# Nanobody variants against a Sulfolobaceae nucleotidyl transferase domain protein

The target was a polymerase nucleotidyl transferase domain-containing protein from Sulfolobaceae.

Target sequence: MEKVVENFVEKVKEKYEGKVTIVLFGSRARGDYWPSSDYDFMIFLERVEDKTKEAYEIYKLKRGFSADIIVLSKDELKDKIVEKMLEDKIVIYDGLGLFR

Starting nanobody, numbered sequentially along the chain: QVQLVETGGGLVQPGGSLRLSCTASGFTSGLGFMNWVRQAPGKGLEWLSGIMRDGRSTYYADSVKGRFTISRDNAKNTLYLQMNSLQPDDTAVYFCAKLFYIMARNVSPYSGGAYWGQGTQVTVSS

The predicted pose of the binder on its target:
Amino acid sequence: MEKVVENFVEKVKEKYEGKVTIVLFGSRARGDYWPSSDYDFMIFLERVEDKTKEAYEIYKLKRGFSADIIVLSKDELKDKIVEKMLEDKIVIYDGLGLFR
Amino acid sequence: QVQLVETGGGLVQPGGSLRLSCTASGFTSGLGFMNWVRQAPGKGLEWLSGIMRDGRSTYYADSVKGRFTISRDNAKNTLYLQMNSLQPDDTAVYFCAKLFYIMARNVSPYSGGAYWGQGTQVTVSS
Repeated sequence: MEKVVENFVEKVKEKYEGKVTIVLFGSRARGDYWPSSDYDFMIFLERVEDKTKEAYEIYKLKRGFSADIIVLSKDELKDKIVEKMLEDKIVIYDGLGLFR
Repeated sequence: QVQLVETGGGLVQPGGSLRLSCTASGFTSGLGFMNWVRQAPGKGLEWLSGIMRDGRSTYYADSVKGRFTISRDNAKNTLYLQMNSLQPDDTAVYFCAKLFYIMARNVSPYSGGAYWGQGTQVTVSS
């Protein structure tokens, strides 16, 4: 994982004091990506009242690479669309214990 | 100023096809994750399909899988929905949306949590 991506992950962990789960999905998780492919992150929080605002605040921590960021509350992991999107996931950090 | 504009709706007979387009402007970082959503008369919002920035990671609701195809042209900032084998219960207003979350069926296009177009009407009737 590239250094700029590692820095982003560490900043997200700091922002939420470890109370976050960070999941990679899409082409980067499947291994069928081009070197220029975006990273696709699904970020789970304990509770989210304004997902658009929260996603924007997380996006501000991203520097030097291209990514899509989707923010969810932990209870949305059960959504069947989320389950489809995460079929080939890589769990980067699981501070909420969602994938034990 | 972000703007999404849907086009391509209309009246079509059962079994027919339509191709919807959504043109985006005002996004300085490009479009990212984009979605199609519909609202049938008297019903709540139904998420249909999503596509990641790379144009290859696509997702579909079971109700449209195999009949609808999402695609995008990043050079034109345009999102497409090819709809085949249309039936009367596909009659709805179709929206494109930039979402920062997976849409629950109860999210309104009037909420401040996403960017929505004004929608395009699709009517499937003999």

All structures and binding effects described here were computed, and none was measured.

## CDR2 and the neighbouring loops

The first mutant carried Tyr59Leu in CDR2, where the binder's tyrosine had rested against Met85 in a target helix. Weaker binding was computed for this swap, and the starting design was kept. The mutant could not be placed reliably on the target, so its contacts were unknown. Leucine may have been a poor substitute for a flat ring against methionine.

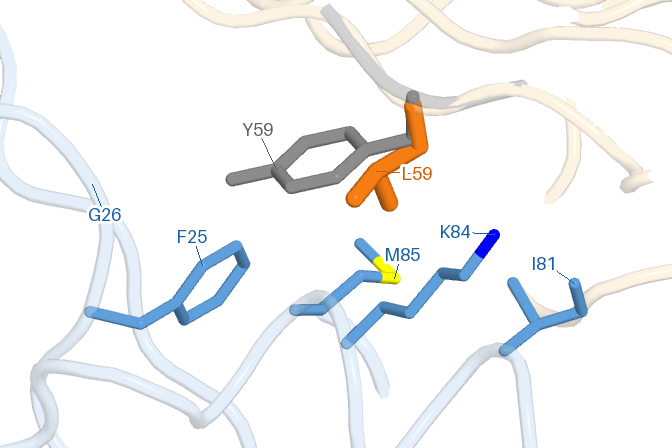
Tyr59Leu laid onto the earlier design's pose, with the old side chain gray, the new one orange and target residues, including Ile81, Lys84 and Met85, blue. In every panel, a dashed line is a polar contact in that particular model; some don't hold up in repeat predictions, and the text doesn't count them.

Gly30Ser/Tyr110Arg changed a CDR1 and a CDR3 residue, neither in steady contact with the target. The pair left the nanobody a stronger predicted binder and was carried forward. Neither new side chain made a steady contact in this model, so the contacts did not explain the gain, and neither swap could be credited alone.

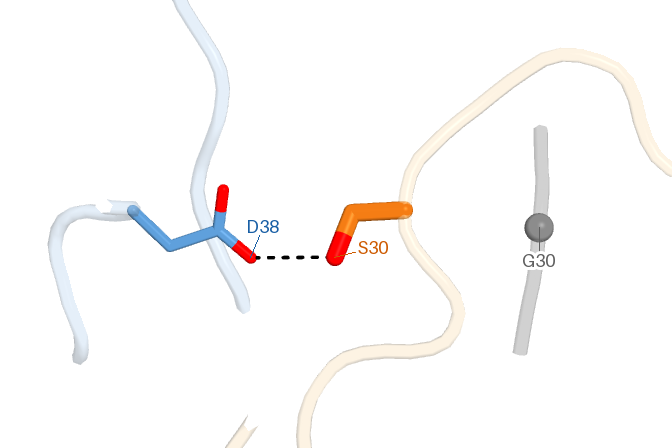
Gly30Ser, shown with target Asp38.

Phe33Leu/Tyr59Leu replaced two aromatic residues. Phe33 in CDR1 had lain against target Ile70 and Met85 and made a backbone hydrogen bond to Asp68, while binder Tyr59 now touched target Lys84 and Met85. Predicted binding deteriorated sharply, and the pair was dropped. No dependable pose emerged. The loss exceeded that of Tyr59Leu on the starting design, suggesting that the ring at position 33 also mattered.

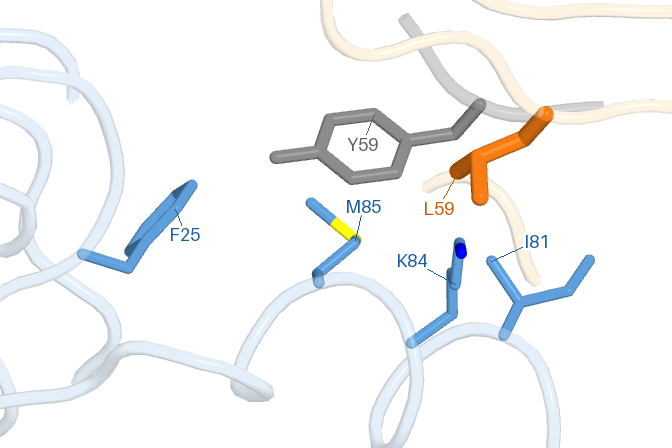
The Tyr59Leu swap of the double mutant, with target Phe25, Ile81, Lys84 and Met85.

Tyr59Phe removed only the hydroxyl from the ring that lay on target Lys84 and Met85. The calculations gave tighter binding, and this mutant became the best design so far. Phe59 kept both contacts and added Ile81, perhaps because a wholly nonpolar ring settled better on the helix.

The pose also shifted. Binder Met52 gained contact with target Met85, binder Ile102 with target Ile81, and binder Arg53 formed a salt bridge to target Asp40. In exchange, Phe33 left target Ile70, and binder Arg56 and Ser57 lost their hydrogen bonds to the target's Asp32 backbone and Arg30, respectively.

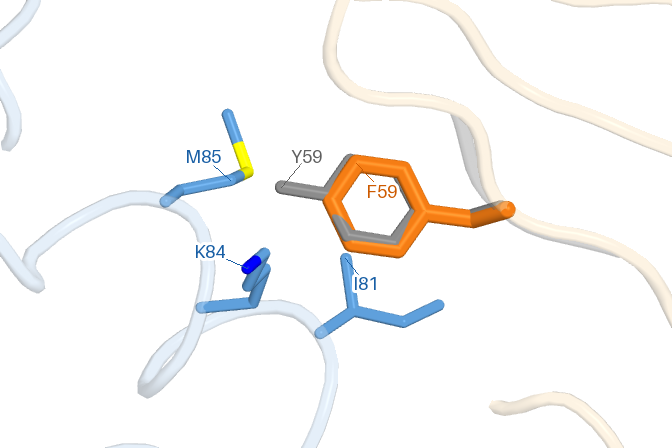
Tyr59Phe beside target Ile81, Lys84 and Met85, with the old binder laid onto the new pose.

Phe33Trp enlarged the CDR1 ring, which still touched target Met85 and had its backbone hydrogen bond to Asp68. The swap made the nanobody a stronger binder in the prediction and was retained. Trp33 preserved both interactions and regained target Ile70. The larger indole probably bridged the strand bearing Ile70 and the helix bearing Met85 better than phenylalanine could in the shifted pose.

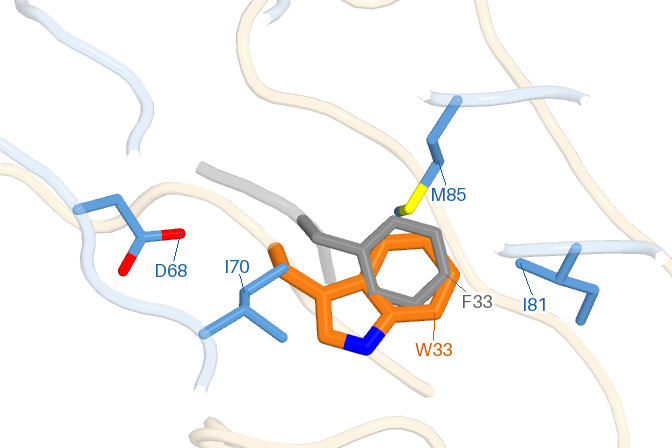
Phe33Trp, with target Asp68, Ile70, Ile81 and Met85.

## Around target Ile81 and Met85

Ser57Trp/Ala104Trp introduced bulky rings into CDR2 and CDR3. Ser57 had no steady partner, whereas Ala104 had sat against target Ile81. Modelled binding deteriorated after these swaps, and neither was kept. Trp57 touched target Lys84 and Glu87 and hydrogen-bonded to the latter, while binder Arg56 gained packing with target Arg30 and a salt bridge to Asp88. Trp104, however, had no lasting contact. It may not have fitted where alanine did, although the two swaps were not separated.

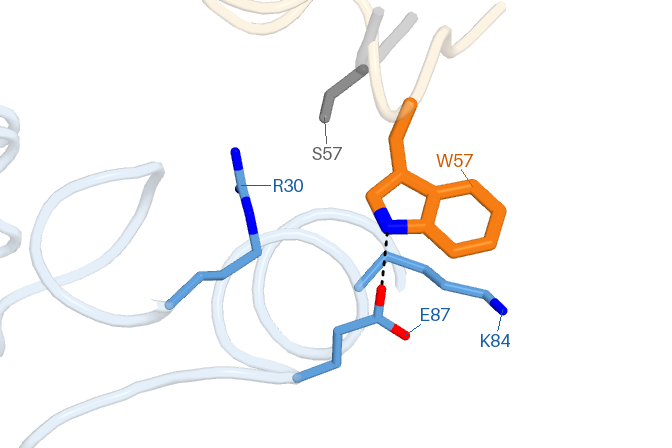
Ser57Trp, with target Arg30, Lys84 and Glu87.

Ile102Glu put a carboxylate in place of a CDR3 side chain nestled among target Ile70, Leu72, Ile81 and Met85. Weaker binding was computed, and isoleucine stayed. Glu102 had no steady contact, probably because burying a charge among nonpolar residues is costly.

As the pose shifted, binder Met52 traded target Met85 for Asp40, and binder Arg53 gained hydrogen bonds to target Ala67 and Asp68. Trp33 lost its backbone bond to Asp68, and binder Ser30 lost a hydrogen bond to target Asp38 that was present in the best design so far.

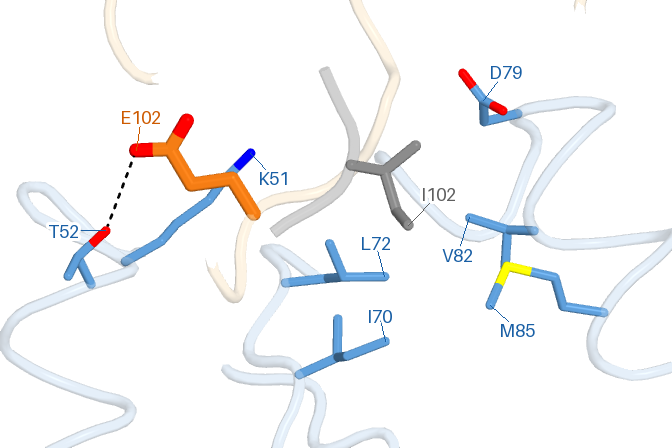
Ile102Glu, with target residues including Ile70, Leu72, Val82 and Met85.

Met52Ser shortened a CDR2 residue that had reached target Phe25 and Met85. This single swap left the nanobody a much weaker predicted binder and was discarded. Ser52 made no persistent contact with the target. A small polar side chain apparently could not fill the hydrophobic space that the long, flexible methionine had occupied.

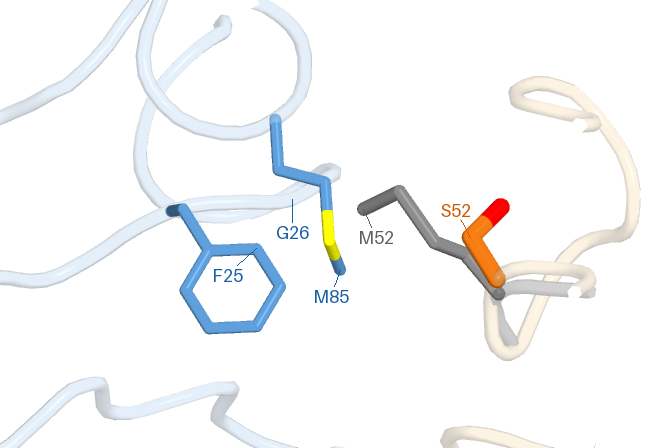
Met52Ser, with target Phe25, Gly26 and Met85.

Phe59Ile/Arg105Lys altered the ring on target Ile81, Lys84 and Met85, together with a CDR3 arginine that had no steady partner. Predicted binding declined, and the best design so far was unchanged. Ile59 touched the same helix residues, and Lys105 only grazed Ile81. A branched side chain may have covered the helix less well than a ring, but an effect of Lys105 could not be excluded.

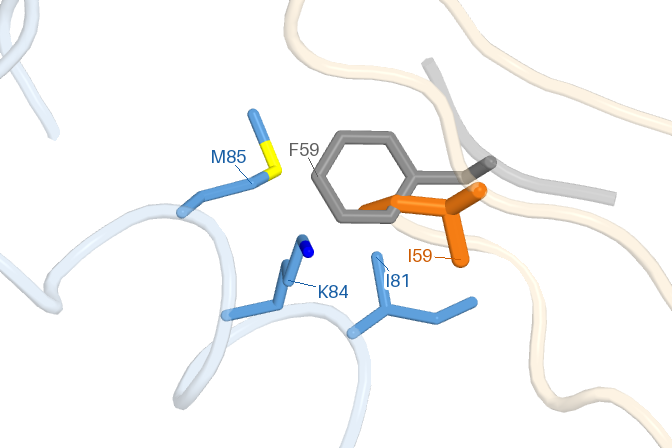
Phe59Ile, with target Ile81, Lys84 and Met85.

## Polar and nonpolar contacts of CDR1 and CDR2

Arg53His changed a CDR2 residue that had leaned on target Asp38 and formed salt bridges with Asp38 and Asp40. The computed result was weaker binding, so arginine was kept. His53 made only marginal contact with Asp38. Being shorter and mostly uncharged at neutral pH, histidine was presumably unable to pair with this acidic patch as arginine had.

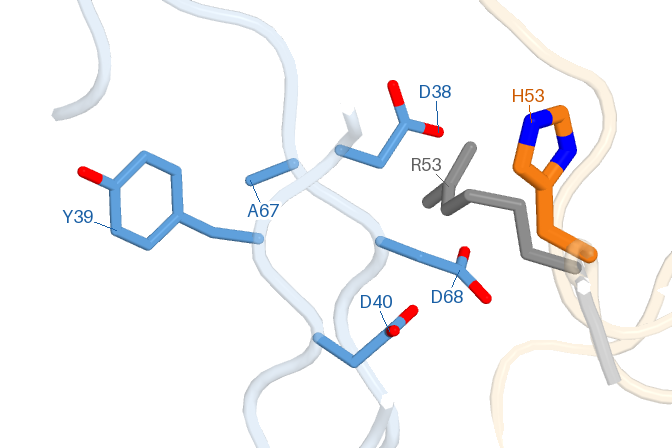
Arg53His, with target residues including Asp38, Asp40 and Asp68.

Arg56Ser/Phe59Arg moved a positive charge within CDR2. Arg56 had formed a salt bridge with target Asp32 while lying near the like-charged Arg30, and Phe59 had covered target Ile81, Lys84 and Met85. The swaps left a far weaker binder in the prediction and were dropped. The model found no reliable placement. Losing the salt bridge and bringing arginine to a largely nonpolar patch beside Lys84 could both have contributed.

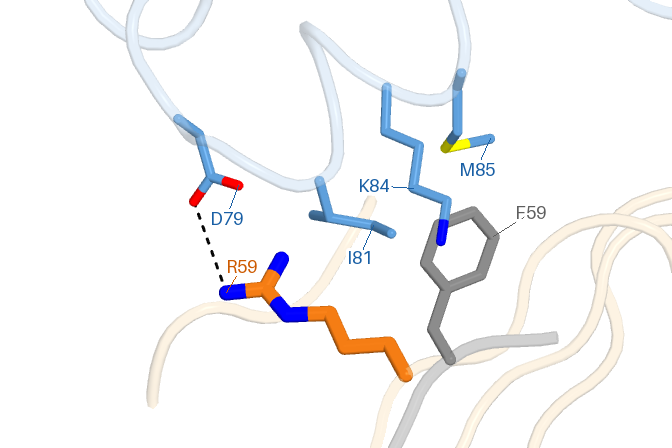
Phe59Arg, with target Asp79, Ile81, Lys84 and Met85.

Trp33Leu/Met52Ser reduced two binder side chains that shared target Met85. Trp33 had also engaged target Ile70 and Asp68, and Met52 had touched target Phe25. Modelled binding deteriorated greatly, and the mutant was set aside. Its pose was too uncertain for contacts to be assigned. Because Met52Ser alone had caused a large predicted loss, the cost of leucine at position 33 remained unclear.

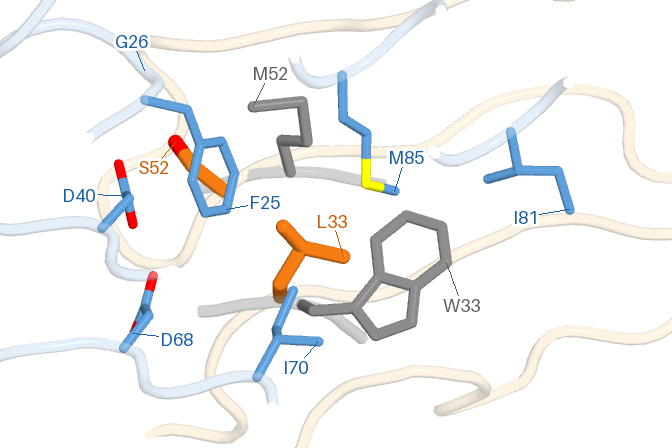
Trp33Leu/Met52Ser, with target residues including Phe25, Asp68, Ile70 and Met85.

Ser30Thr/Phe59Leu changed the serine hydrogen-bonded to target Asp38 and the ring lying across target Ile81, Lys84 and Met85. Weaker binding was calculated for the pair, which was not adopted. Thr30 merely brushed Asp38, and Leu59 held Ile81 and Lys84 but lost Met85. Either change could have been responsible, although the result agreed with a preference for an aromatic ring at position 59.

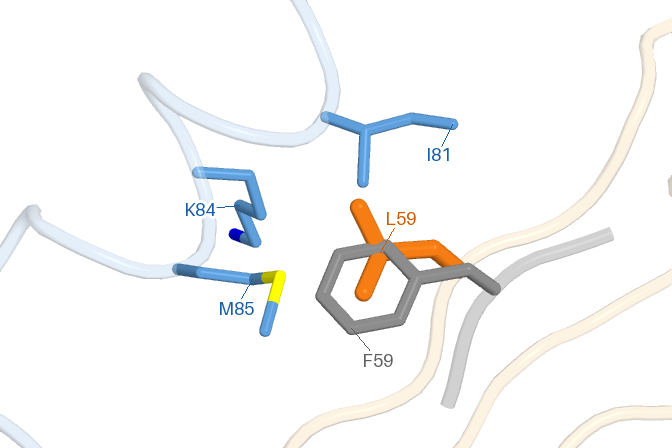
Phe59Leu, with target Ile81, Lys84 and Met85.

## CDR3 and the adjoining CDR2 surface

Lys98Asn/Gly113His altered both ends of CDR3. Lys98 had formed a salt bridge with target Asp68, and Gly113 had lightly touched target Thr52. The pair left the nanobody a much weaker predicted binder and was discarded. The mutant adopted a different pose, in which neither new residue contacted the target steadily. The missing charge pair, a loop distorted by replacing glycine, or both may have accounted for this.

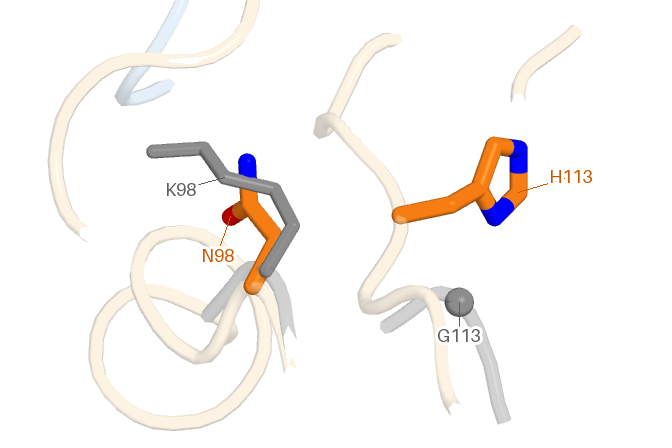
Lys98Asn/Gly113His with the old binder laid onto the new pose and no target residue near enough to be drawn.

Met52Ser/Arg105Phe replaced the methionine on target Phe25 and Met85 and a CDR3 arginine without a stable contact. Predicted binding fell steeply, and neither swap was retained. No trustworthy pose was obtained. The result resembled that of Met52Ser alone, suggesting that a hydrophobic residue at position 105 did not make up for the methionine.

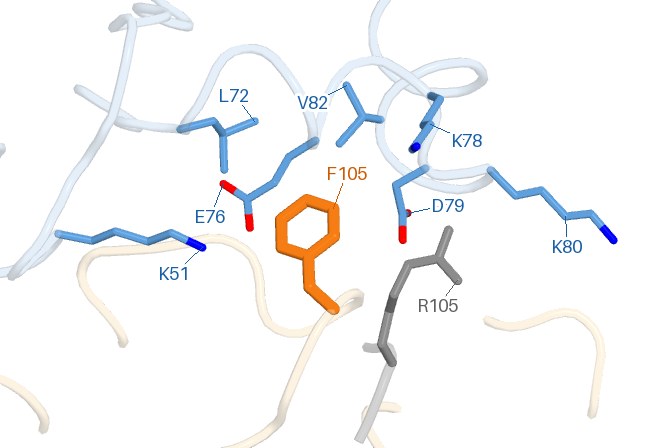
Arg105Phe, with target residues including Leu72, Glu76, Asp79 and Val82.

Asp54Gln/Phe100Met combined swaps in CDR2 and CDR3. Asp54 had formed a salt bridge with target Arg30. Phe100 had rested on the target's Ala55 and Tyr59, with a backbone-to-backbone hydrogen bond to target Val71. The computation gave weaker binding, and the best design so far stood. Met100 kept all of these contacts, whereas Gln54 only skimmed target Ser27 and Arg30. The lost salt bridge was a plausible cause, though methionine might also have packed less well than the ring.

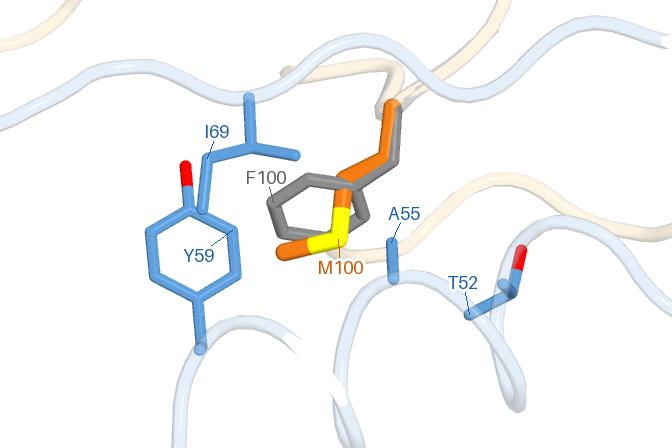
Phe100Met, with target Thr52, Ala55, Tyr59 and Ile69.

Gly112Lys/Ala114Gly changed two small CDR3 residues, each in faint contact with target Thr52. The pair left the nanobody a stronger predicted binder and was kept. Lys112 had no steady partner, and Gly114 touched target Thr52 and Tyr56 only lightly. These contacts did not account for the gain or show which swap produced it.

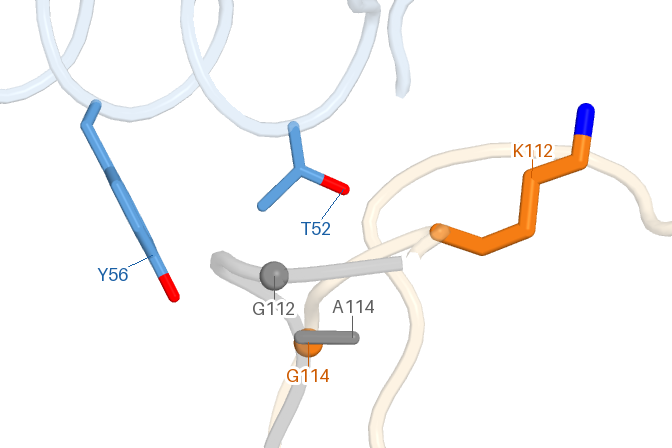
Gly112Lys/Ala114Gly, with target Thr52 and Tyr56.

## The interface as a whole

The best design overall carried Gly30Ser/Phe33Trp/Tyr59Phe/Tyr110Arg/Gly112Lys/Ala114Gly. It was predicted to bind far better than the starting nanobody, and its interface was modelled with confidence.

Final sequence: QVQLVETGGGLVQPGGSLRLSCTASGFTSSLGWMNWVRQAPGKGLEWLSGIMRDGRSTFYADSVKGRFTISRDNAKNTLYLQMNSLQPDDTAVYFCAKLFYIMARNVSPRSKGGYWGQGTQVTVSS

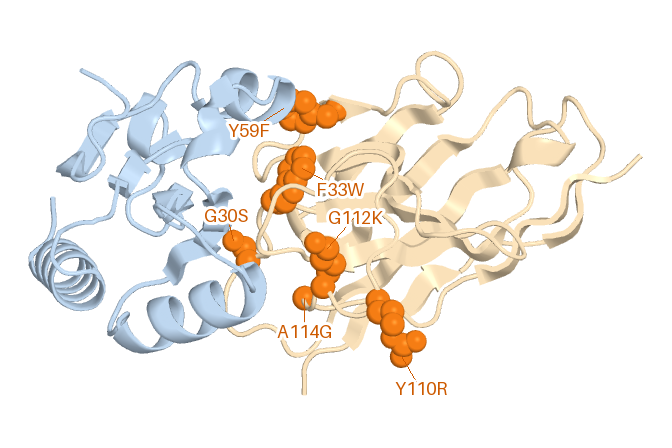
The final complex, with the target pale blue, the binder pale orange and side chains that differ from the start as orange spheres.

The predictions favored a hydrophobic core around target Ile70, Ile81 and Met85. On the binder, this meant tryptophan over phenylalanine at position 33, phenylalanine over tyrosine at 59, a nonpolar isoleucine at 102, and a methionine at 52 long enough to reach target Phe25. Framework Trp47 touched target Ile81 and binder Tyr101 touched target Lys51, though neither was varied. Binder Phe100 lay on target Ala55 and Tyr56 and kept its backbone bond to Val71.

Around this core, the favored design matched charges. Binder Arg53 paired with target Asp38 and Asp40, and binder Asp54, Arg56 and Lys98 paired with target Arg30, Asp32 and Asp68, respectively. Only Arg53 was tested alone. The swaps kept at positions 30, 110, 112 and 114 helped in pairs and offered no clear side-chain rule.

The predictions disfavored a small polar residue at 52, a negative charge at 102 and histidine at 53. Every mutant that lost the ring at 33 or 59, or replaced a salt-bridging residue, was also predicted to bind more weakly, and adding tryptophans at 57 and 104 together was unfavorable despite new contacts. The models preferred a binder that covered the target's Ile81 and Met85 with aromatic and other nonpolar side chains while keeping the surrounding charge pairs intact.